The target is an S-layer homology domain-containing protein from Butyricicoccus sp. AM05-1, possibly just one domain of it: MTPYPRQWAKRKGHLRFPFLFELLPFPNITREQLAAMLYRYAGEPDGVADLSAYTDAGSVSAYAEKAVQWCVKNGILTGKTSSTLAPKATATRAECAAMLQRFAAL

The starting design is a 66-residue minibinder: GLSEKTQMALPEAAVKYNIKVLRAQRAHEKNDPESPKNRRKLSRRLASLLADYMRSVMDILEAEAQ

The two are predicted to dock like this:
């Protein structure tokens, strides 16, 4: 009975209805914390990546080492720059959306 | 404020919900996405996912209050 979300929104305005299908805001979580959550959701699969190109790879927390490598190997997590991973940086909303979309595409 | 356990449980529930929504949308796009029947099926699935998420949030917050 409920119409599709786009049927409720003005087409020109791109308003989405029902709002219940929007991504919810996260509390501030770091890039390595998000990687760890995705890794656990995936069942902690095997996967390593060479992080030596990133000068800050040593700052990855021990609990997140496998998760970060797996996410980098699968293209889910990418560098903030060509030489930094920024594992302790808070993931922005855009970064969270990108990582989730890449994860869901696997 | 919320305990540390609850502070991490809420974003993890949100991550799980968002993954399920994204996967449902991708599956829909691969299977005759303009079909009115398939659009209704997606709408029902998305409503179910939101209800599950809301229940998870309520369970987390109830556990915090105990």
């Amino acid at each position: 009975m409920t119409p599709y979300p786009r049927q409720w929104a003005k087409r020109k305005g791109h308003l989405r209805f029902p709002f219940l299908f929007e991504l919810l805001p996260f509390p501030n979580i770091t890039r390595e914390q998000l990687a760890a959550m995705l890794y656990r959701y995936a069942g902690e699969p095997d996967g390593v990546a060479d992080l030596s190109a990133y000068t800050d790879a040593g700052s990855v927390s021990a609990y997140a080492e496998k998760a970060v490598q797996w996410c980098v190997k699968n293209g889910i997590l990418t560098g903030k720059t060509s030489s930094t991973l920024a594992p302790k940086a808070t993931a922005t909303r855009a970064e969270c959306a990108a990582m989730l979309q890449r994860f869901a595409a696997l | 404020g919320l305990s540390e356990k609850t502070q991490m449980a809420l974003p993890e529930a949100a991550v799980k919900y968002n993954i399920k929504v994204l996967r449902a949308q991708r599956a829909h796009e691969k299977n005759d996405p303009e079909s009115p029947k398939n659009r209704r099926k997606l709408s029902r699935r998305l409503a179910s996912l939101l209800a599950d998420y809301m229940r998870s949030v309520m369970d987390i917050l109830e556990a915090e209050a105990q």

The site is largely hydrophobic. Target helices supply Leu34, Met37, Leu38, Arg40 and Tyr41, along with a stretch from Leu100 to Ala105, while a target loop adds Leu24 through Ile29. The binder lays its first helix across this surface, with its second helix contributing less.

Every structure and binding effect described here is computed, with nothing measured. Each variant is built on the best design so far, the incumbent, and compared with it.

## Variant 1: Val15 and Arg39

The binder takes Val15 to Leu and Arg39 to Tyr. Val15, in the first helix, only grazes the target's Leu34, Met37, Leu38 and Leu100. Arg39, in the second, brushes target Tyr4.

Following these mutations, the target is predicted to be bound less well than by the incumbent. The new leucine settles against target Leu34, Met37 and Leu100, and the tyrosine against target Trp8, Leu15 and Phe17. But the pose shifts, and binder Ile19 loses target Leu38. Larger side chains may gain local contact at the expense of the overall fit.

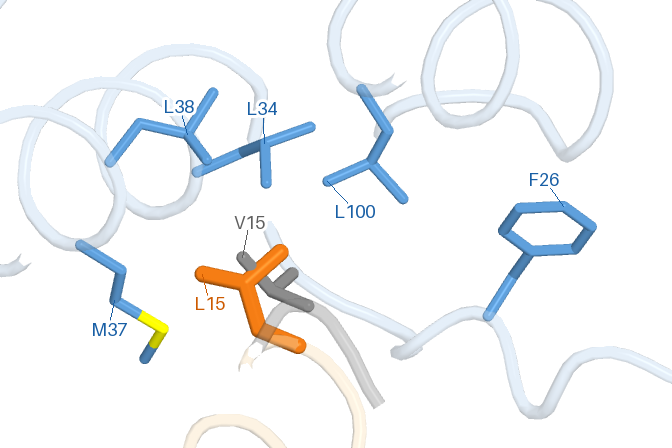
Binder Val15 to Leu near target Leu34, Met37, Leu38 and Leu100, with the old side chain gray, the new one orange and target residues blue. The close-ups each come from a single predicted structure, whose polar contacts are dashed; only those that persist from model to model count as bonds in the text.

## Variant 2: Pro11, Arg23 and Pro36

The binder mutations are Pro11 to Val, Arg23 to Lys and Pro36 to Ala. Pro11 rests on the target's Pro27, Ile29 and Met37, Arg23 lies against target Ala104, and Pro36 makes no lasting contact.

With these changes, the incumbent is expected to remain the better binder by far. Val11 keeps only Met37, Lys23 still meets Ala104, and Ala36 stays out of contact. The binder moves, and its Arg26 loses Ala104. Weaker packing against the target loop may contribute, though no mutation is tested alone.

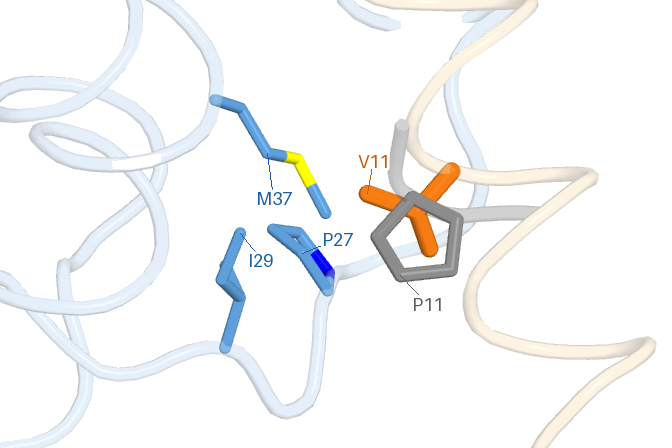
Binder Pro11 to Val beside target Pro27, Ile29 and Met37.

## Variant 3: Leu22 and Arg23

Neighboring binder residues change together, Leu22 to Gln and Arg23 to Gln. Leu22 sits against the target's Leu100, Gln101 and Ala104, and Arg23 shares Ala104.

The pair is strongly unfavorable for predicted binding. The variant has no reliable placement on the target, so its contacts cannot be read. One plausible cost is putting a polar amide where leucine covered a greasy patch.

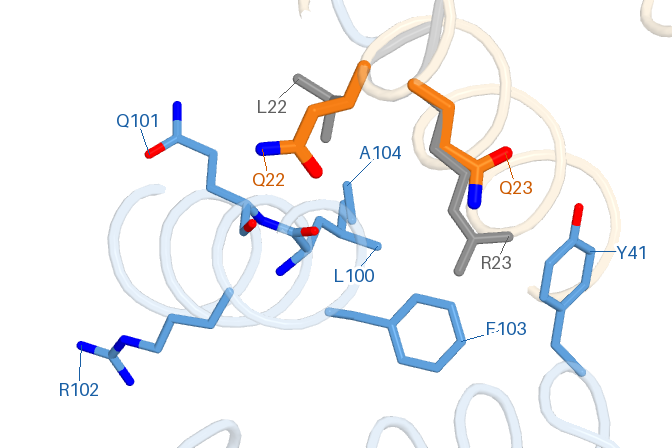
Binder Leu22 to Gln and Arg23 to Gln, overlaid on the incumbent's pose near target Leu100, Gln101 and Ala104.

## Variant 4: Glu12

The only mutation is binder Glu12 to Ser. The glutamate leans on target Met37 and forms a salt bridge with target Arg40.

Set against the incumbent, this variant is at a large disadvantage in modelled binding, and no convincing pose emerges. Serine is short and uncharged, so it can probably replace neither the salt bridge nor the packing. As a lone change, it points directly to the importance of Glu12.

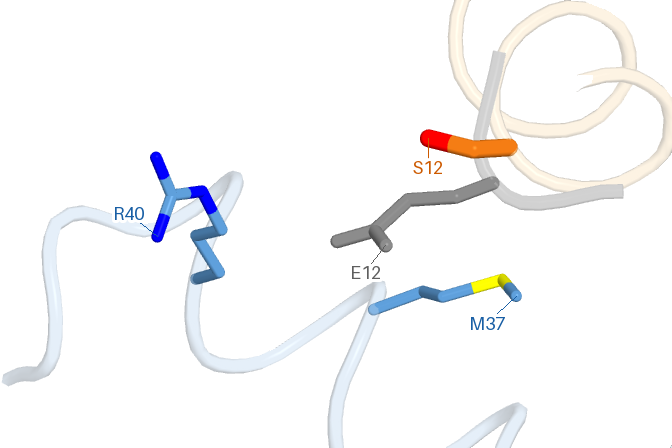
Binder Glu12 to Ser beside target Met37 and Arg40.

## Variant 5: Leu22 and Leu46

The binder takes Leu22 to Pro and Leu46 to Phe. Leu22 covers target Leu100, Gln101 and Ala104, while Leu46, in the second helix, has no consistent target partner.

After these mutations, the target is expected to be bound far more weakly, and the complex cannot be modelled with confidence. Proline lacks a backbone NH and tends to kink a helix midway along, making it the likelier culprit, although Phe46 cannot be cleared.

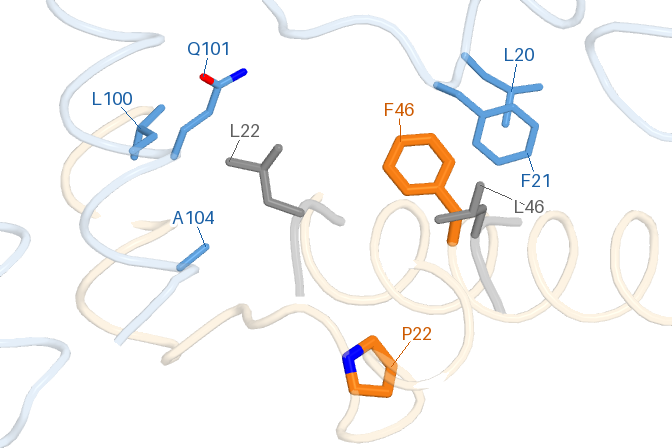
Binder Leu22 to Pro and Leu46 to Phe, overlaid on the incumbent's pose near target Leu20, Phe21, Leu100 and Ala104.

## Variant 6: Pro11 and Arg40

Here binder Pro11 goes to Arg, and the binder's own Arg40 to Lys. Pro11 nestles among target Pro27, Ile29 and Met37. Binder Arg40 has no regular contact with the target.

If both go ahead, the incumbent is predicted to be much the better binder. The variant finds no dependable pose. The lysine swap is conservative, so suspicion falls on a long, charged arginine in a snug nonpolar spot.

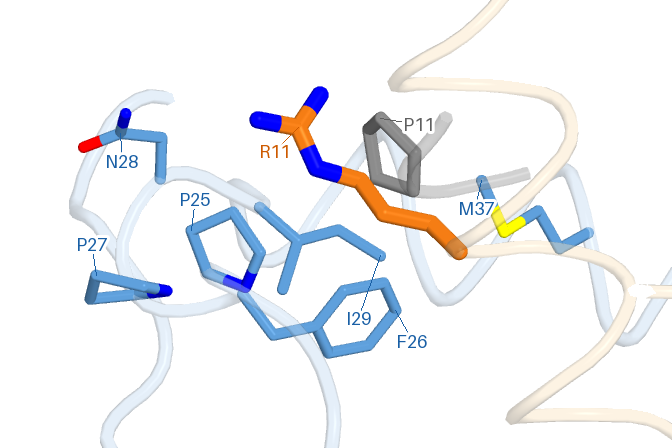
Binder Pro11 to Arg near target Pro27, Ile29 and Met37.

## Variant 7: Glu12 and Tyr17

The binder mutations are Glu12 to Ile and Tyr17 to His. Glu12 engages target Met37 and Arg40, while Tyr17 only skims target Leu20 and Phe21.

This combination is computed to be highly unfavorable for binding, leaving the binder's position unresolved. Isoleucine offers a greasy surface for Met37 but no charge for Arg40. That fits the serine result, though His17 may add to the damage.

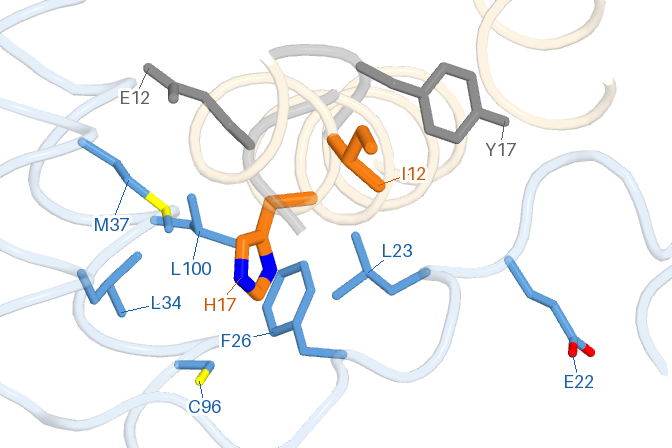
Binder Glu12 to Ile and Tyr17 to His, overlaid on the incumbent's pose near target Leu23, Phe26, Leu34 and Met37.

## Variant 8: Arg39

Binder Arg39 goes to His on its own. The arginine makes only glancing contact with target Tyr4.

In predicted binding, the advantage goes to the incumbent. His39 has no stable target contact, and the pose shifts. Such a faint lost contact hardly explains the result, but it does raise the possibility that replacing Arg39 also hurt variant 1.

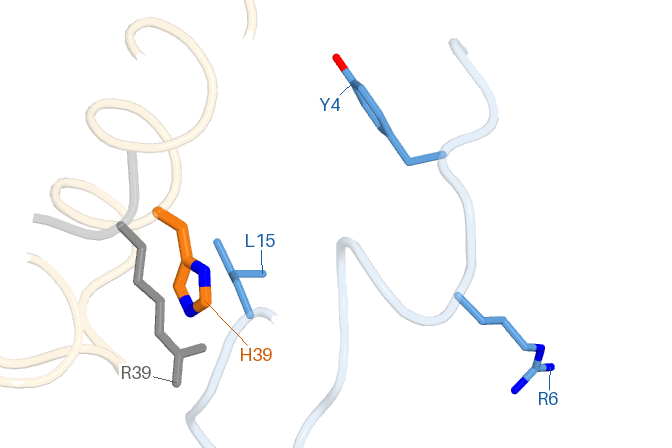
Binder Arg39 to His near target Tyr4, Arg6 and Leu15.

## Variant 9: Ile19 and Arg26

The binder's first helix takes Ile19 to Val and Arg26 to Ile. Ile19 sits among target Leu38, Tyr41, Leu100 and Phe103. Arg26 lies over target Ala104 and Ala105.

Following these mutations, the target is predicted to be bound better, and the variant becomes the incumbent with both changes. The smaller Val19 retains only Tyr41 and Phe103. Ile26 keeps both alanines and adds target Phe17, and a shift in pose brings binder Ala14 and Tyr17 onto target Pro25. Isoleucine may suit this nonpolar patch better than arginine, but the two mutations are not separated.

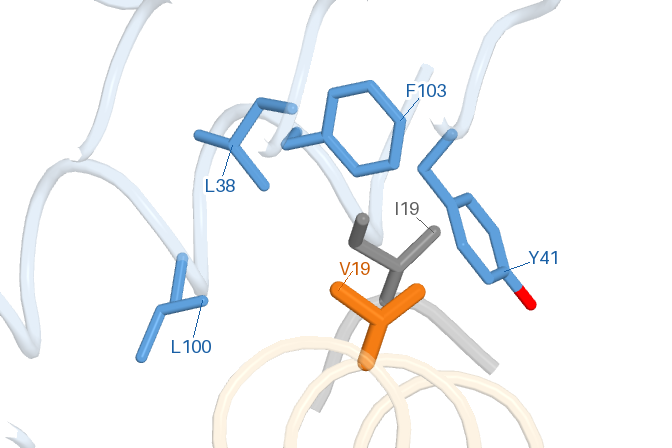
Binder Ile19 to Val among target Leu38, Tyr41, Leu100 and Phe103.

## Variant 10: Glu4 and Glu12

The binder changes are Glu4 to Ser and Glu12 to Asp. Glu4 rests against target Tyr63, and Glu12 still holds target Met37 and Arg40.

If these are made, the incumbent is expected to bind far better than the variant. Ser4 loses Tyr63, while Asp12 hardly reaches Met37 and forms no salt bridge. The pose shifts, pulling binder Val15 off Met37. Aspartate keeps the charge but is a methylene shorter, suggesting that reach matters too, although Ser4 may share the blame.

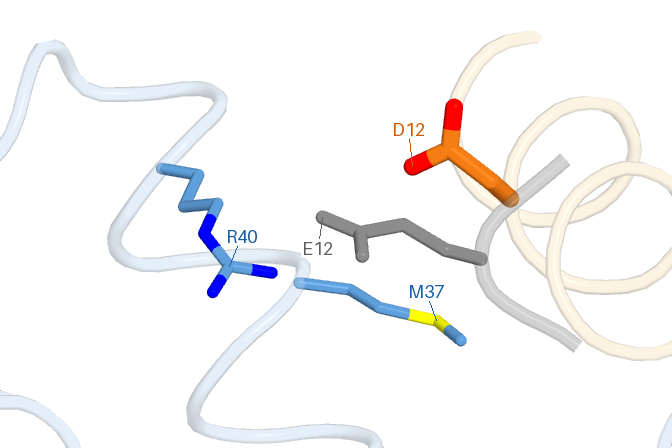
Binder Glu12 to Asp beside target Met37 and Arg40.

## Variant 11: Arg23 and Gln25

The binder takes Arg23 to Trp and Gln25 to Ile. Arg23 contacts target Ala104, and Gln25 lies against target Phe17 and Leu20.

These mutations are very unfavorable for computed binding, and no trustworthy pose is found. A rigid tryptophan may fit poorly where flexible arginine lay, but there are no contacts to tell which change is responsible.

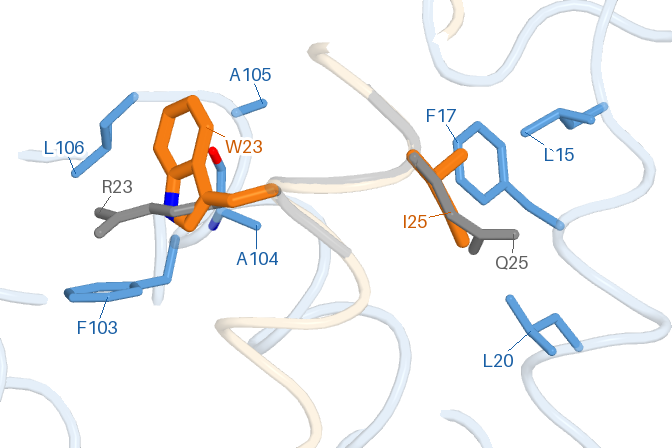
Binder Arg23 to Trp and Gln25 to Ile, overlaid on the incumbent's pose near target Phe17, Leu20 and Ala104.

## Variant 12: Pro11

The single mutation is binder Pro11 to Ala. In the current incumbent, the proline touches target Pro27 and Ile29.

Against the incumbent, the variant has the advantage in predicted binding, so Ala11 is carried forward. The alanine meets target Met37, and the binder resettles, its Val15 gaining target Leu38 while its Gln25 leaves target Phe17 and Leu20. Alanine probably makes a more regular helix while staying small, which the valine and arginine tried earlier do not.

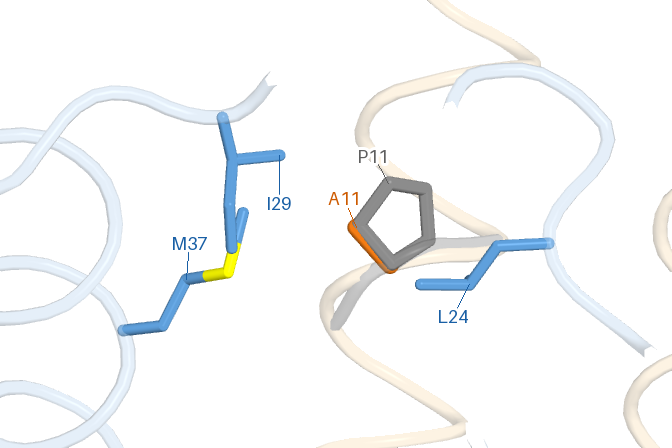
Binder Pro11 to Ala near target Leu24, Ile29 and Met37, with the old binder overlaid on the new pose.

## Variant 13: Val19, Ser43 and Leu50

The binder mutations are Val19 to Ile, Ser43 to Ala and Leu50 to Tyr. Val19 touches target Tyr41 and Phe103. In the second helix, Ser43 has no persistent target contact and Leu50 meets target Phe19.

With these changes, the target is expected to be bound better, and all three pass into the new incumbent. The restored Ile19 regains target Leu38, while neither Ala43 nor Tyr50 holds a target contact. In the adjusted pose, binder Arg23 hydrogen-bonds to the backbone of target Ala104. Fuller packing at position 19 is a plausible reason, though the other mutations could act through the binder's fold.

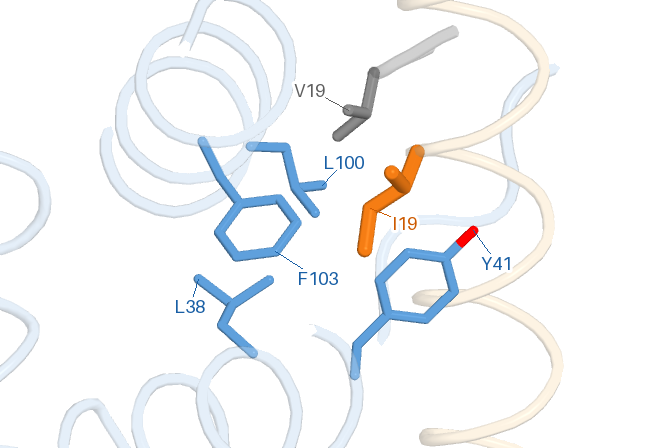
Binder Val19 to Ile among target Leu38, Tyr41, Leu100 and Phe103.

## Variant 14: Leu22

Binder Leu22 goes to Phe. At this stage the leucine rests on target Leu100 and Ala104.

If the swap goes ahead, the incumbent is predicted to be roughly matched, and Leu22 stays. The ring reaches target Leu20, Leu24, Leu100 and Gln101 but gives up Ala104. Binder Arg23 also loses its hydrogen bond, and binder Ala11 loses target Met37. Gains and losses seem to cancel, suggesting that this position accepts more than one hydrophobic shape.

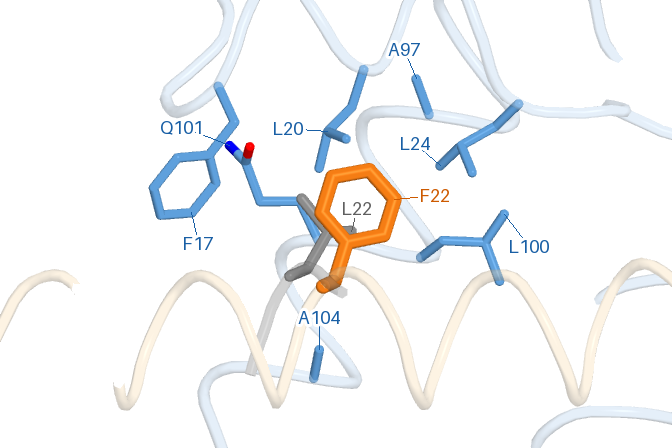
Binder Leu22 to Phe near target Leu20, Leu24, Leu100, Gln101 and Ala104.

## Variant 15: Val21, Glu34 and Leu42

The binder takes Val21 to Pro, Glu34 to Phe and Leu42 to Ala. Val21 touches target Leu24. Neither Glu34, in the connecting loop, nor Leu42, in the second helix, keeps a target contact.

The trio is deeply unfavorable for modelled binding, and the binder cannot be placed with any certainty. Proline may distort the middle of the binding helix, and trimming Leu42 could loosen the fold, but their effects cannot be told apart.

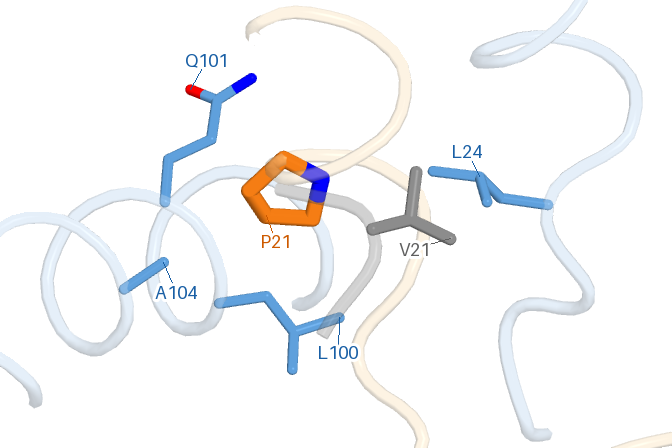
Binder Val21 to Pro, overlaid on the incumbent's pose near target Leu24, Leu100, Gln101 and Ala104.

## Variant 16: Val21 and Arg23

The binder mutations are Val21 to Ile and Arg23 to Gln. Val21 lies against target Leu24, while Arg23 both packs against target Ala104 and hydrogen-bonds to its backbone.

In predicted binding, the incumbent holds a wide advantage. Ile21 trades Leu24 for target Leu20, and Gln23 merely brushes target Tyr41 and Ala104, without the hydrogen bond. The pose shifts, taking binder Ala14 and Tyr17 off target Pro25. Glutamine may be too short to stand in for arginine, though the extra bulk at position 21 could also move the helix.

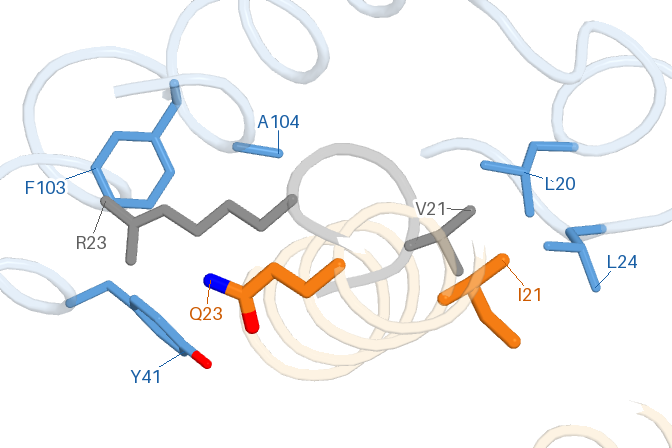
Binder Val21 to Ile and Arg23 to Gln near target Leu20, Leu24, Tyr41 and Ala104.

## What this target wants

The best design overall is variant 13: GLSEKTQMALAEAAVKYNIKVLRAQIAHEKNDPESPKNRRKLARRLASLYADYMRSVMDILEAEAQ

It differs from the start by Pro11 to Ala, Arg26 to Ile, Ser43 to Ala and Leu50 to Tyr. It is predicted to bind far better, with a confidently modelled interface.

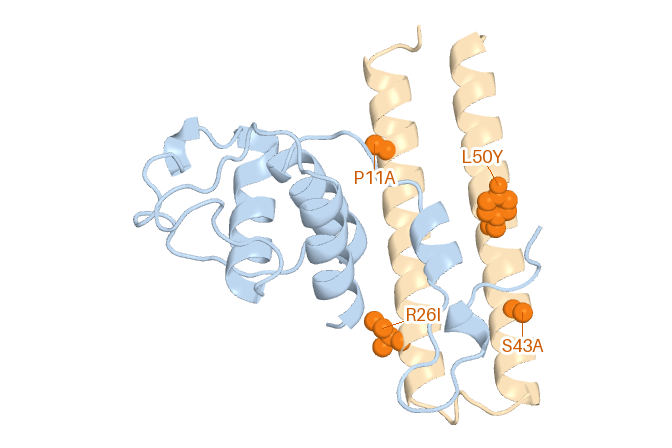
The whole final complex, with the target pale blue, the binder pale orange and side chains that differ from the start as orange spheres.

The predictions favor an unbroken first helix with a well-fitted hydrophobic face. On the binder, that means a small alanine at 11 beside target Pro27 and Met37, Val15 against target Leu34 and Met37, and Ile19 against target Leu38, Tyr41 and Phe103. Binder position 22 suits leucine or phenylalanine over target Leu100, and Ile26 covers target Ala104 and Ala105. Alongside, binder Ala14, Tyr17, Asn18 and Val21 line the target loop at Leu24 and Pro25.

The models also favor two long, charged binder residues. Glu12 supplies both the charge and the reach for target Arg40, and Arg23 bonds to the backbone of target Ala104. Every variant replacing either is predicted to bind far worse, although only Glu12 is changed in isolation.

The same predictions caution against mid-helix prolines, bulk at binder position 11, a polar residue at 22 and replacing binder Arg39, mostly on evidence from combined mutations. They also show that extra contacts around a larger side chain need not improve the fit of the helix as a whole.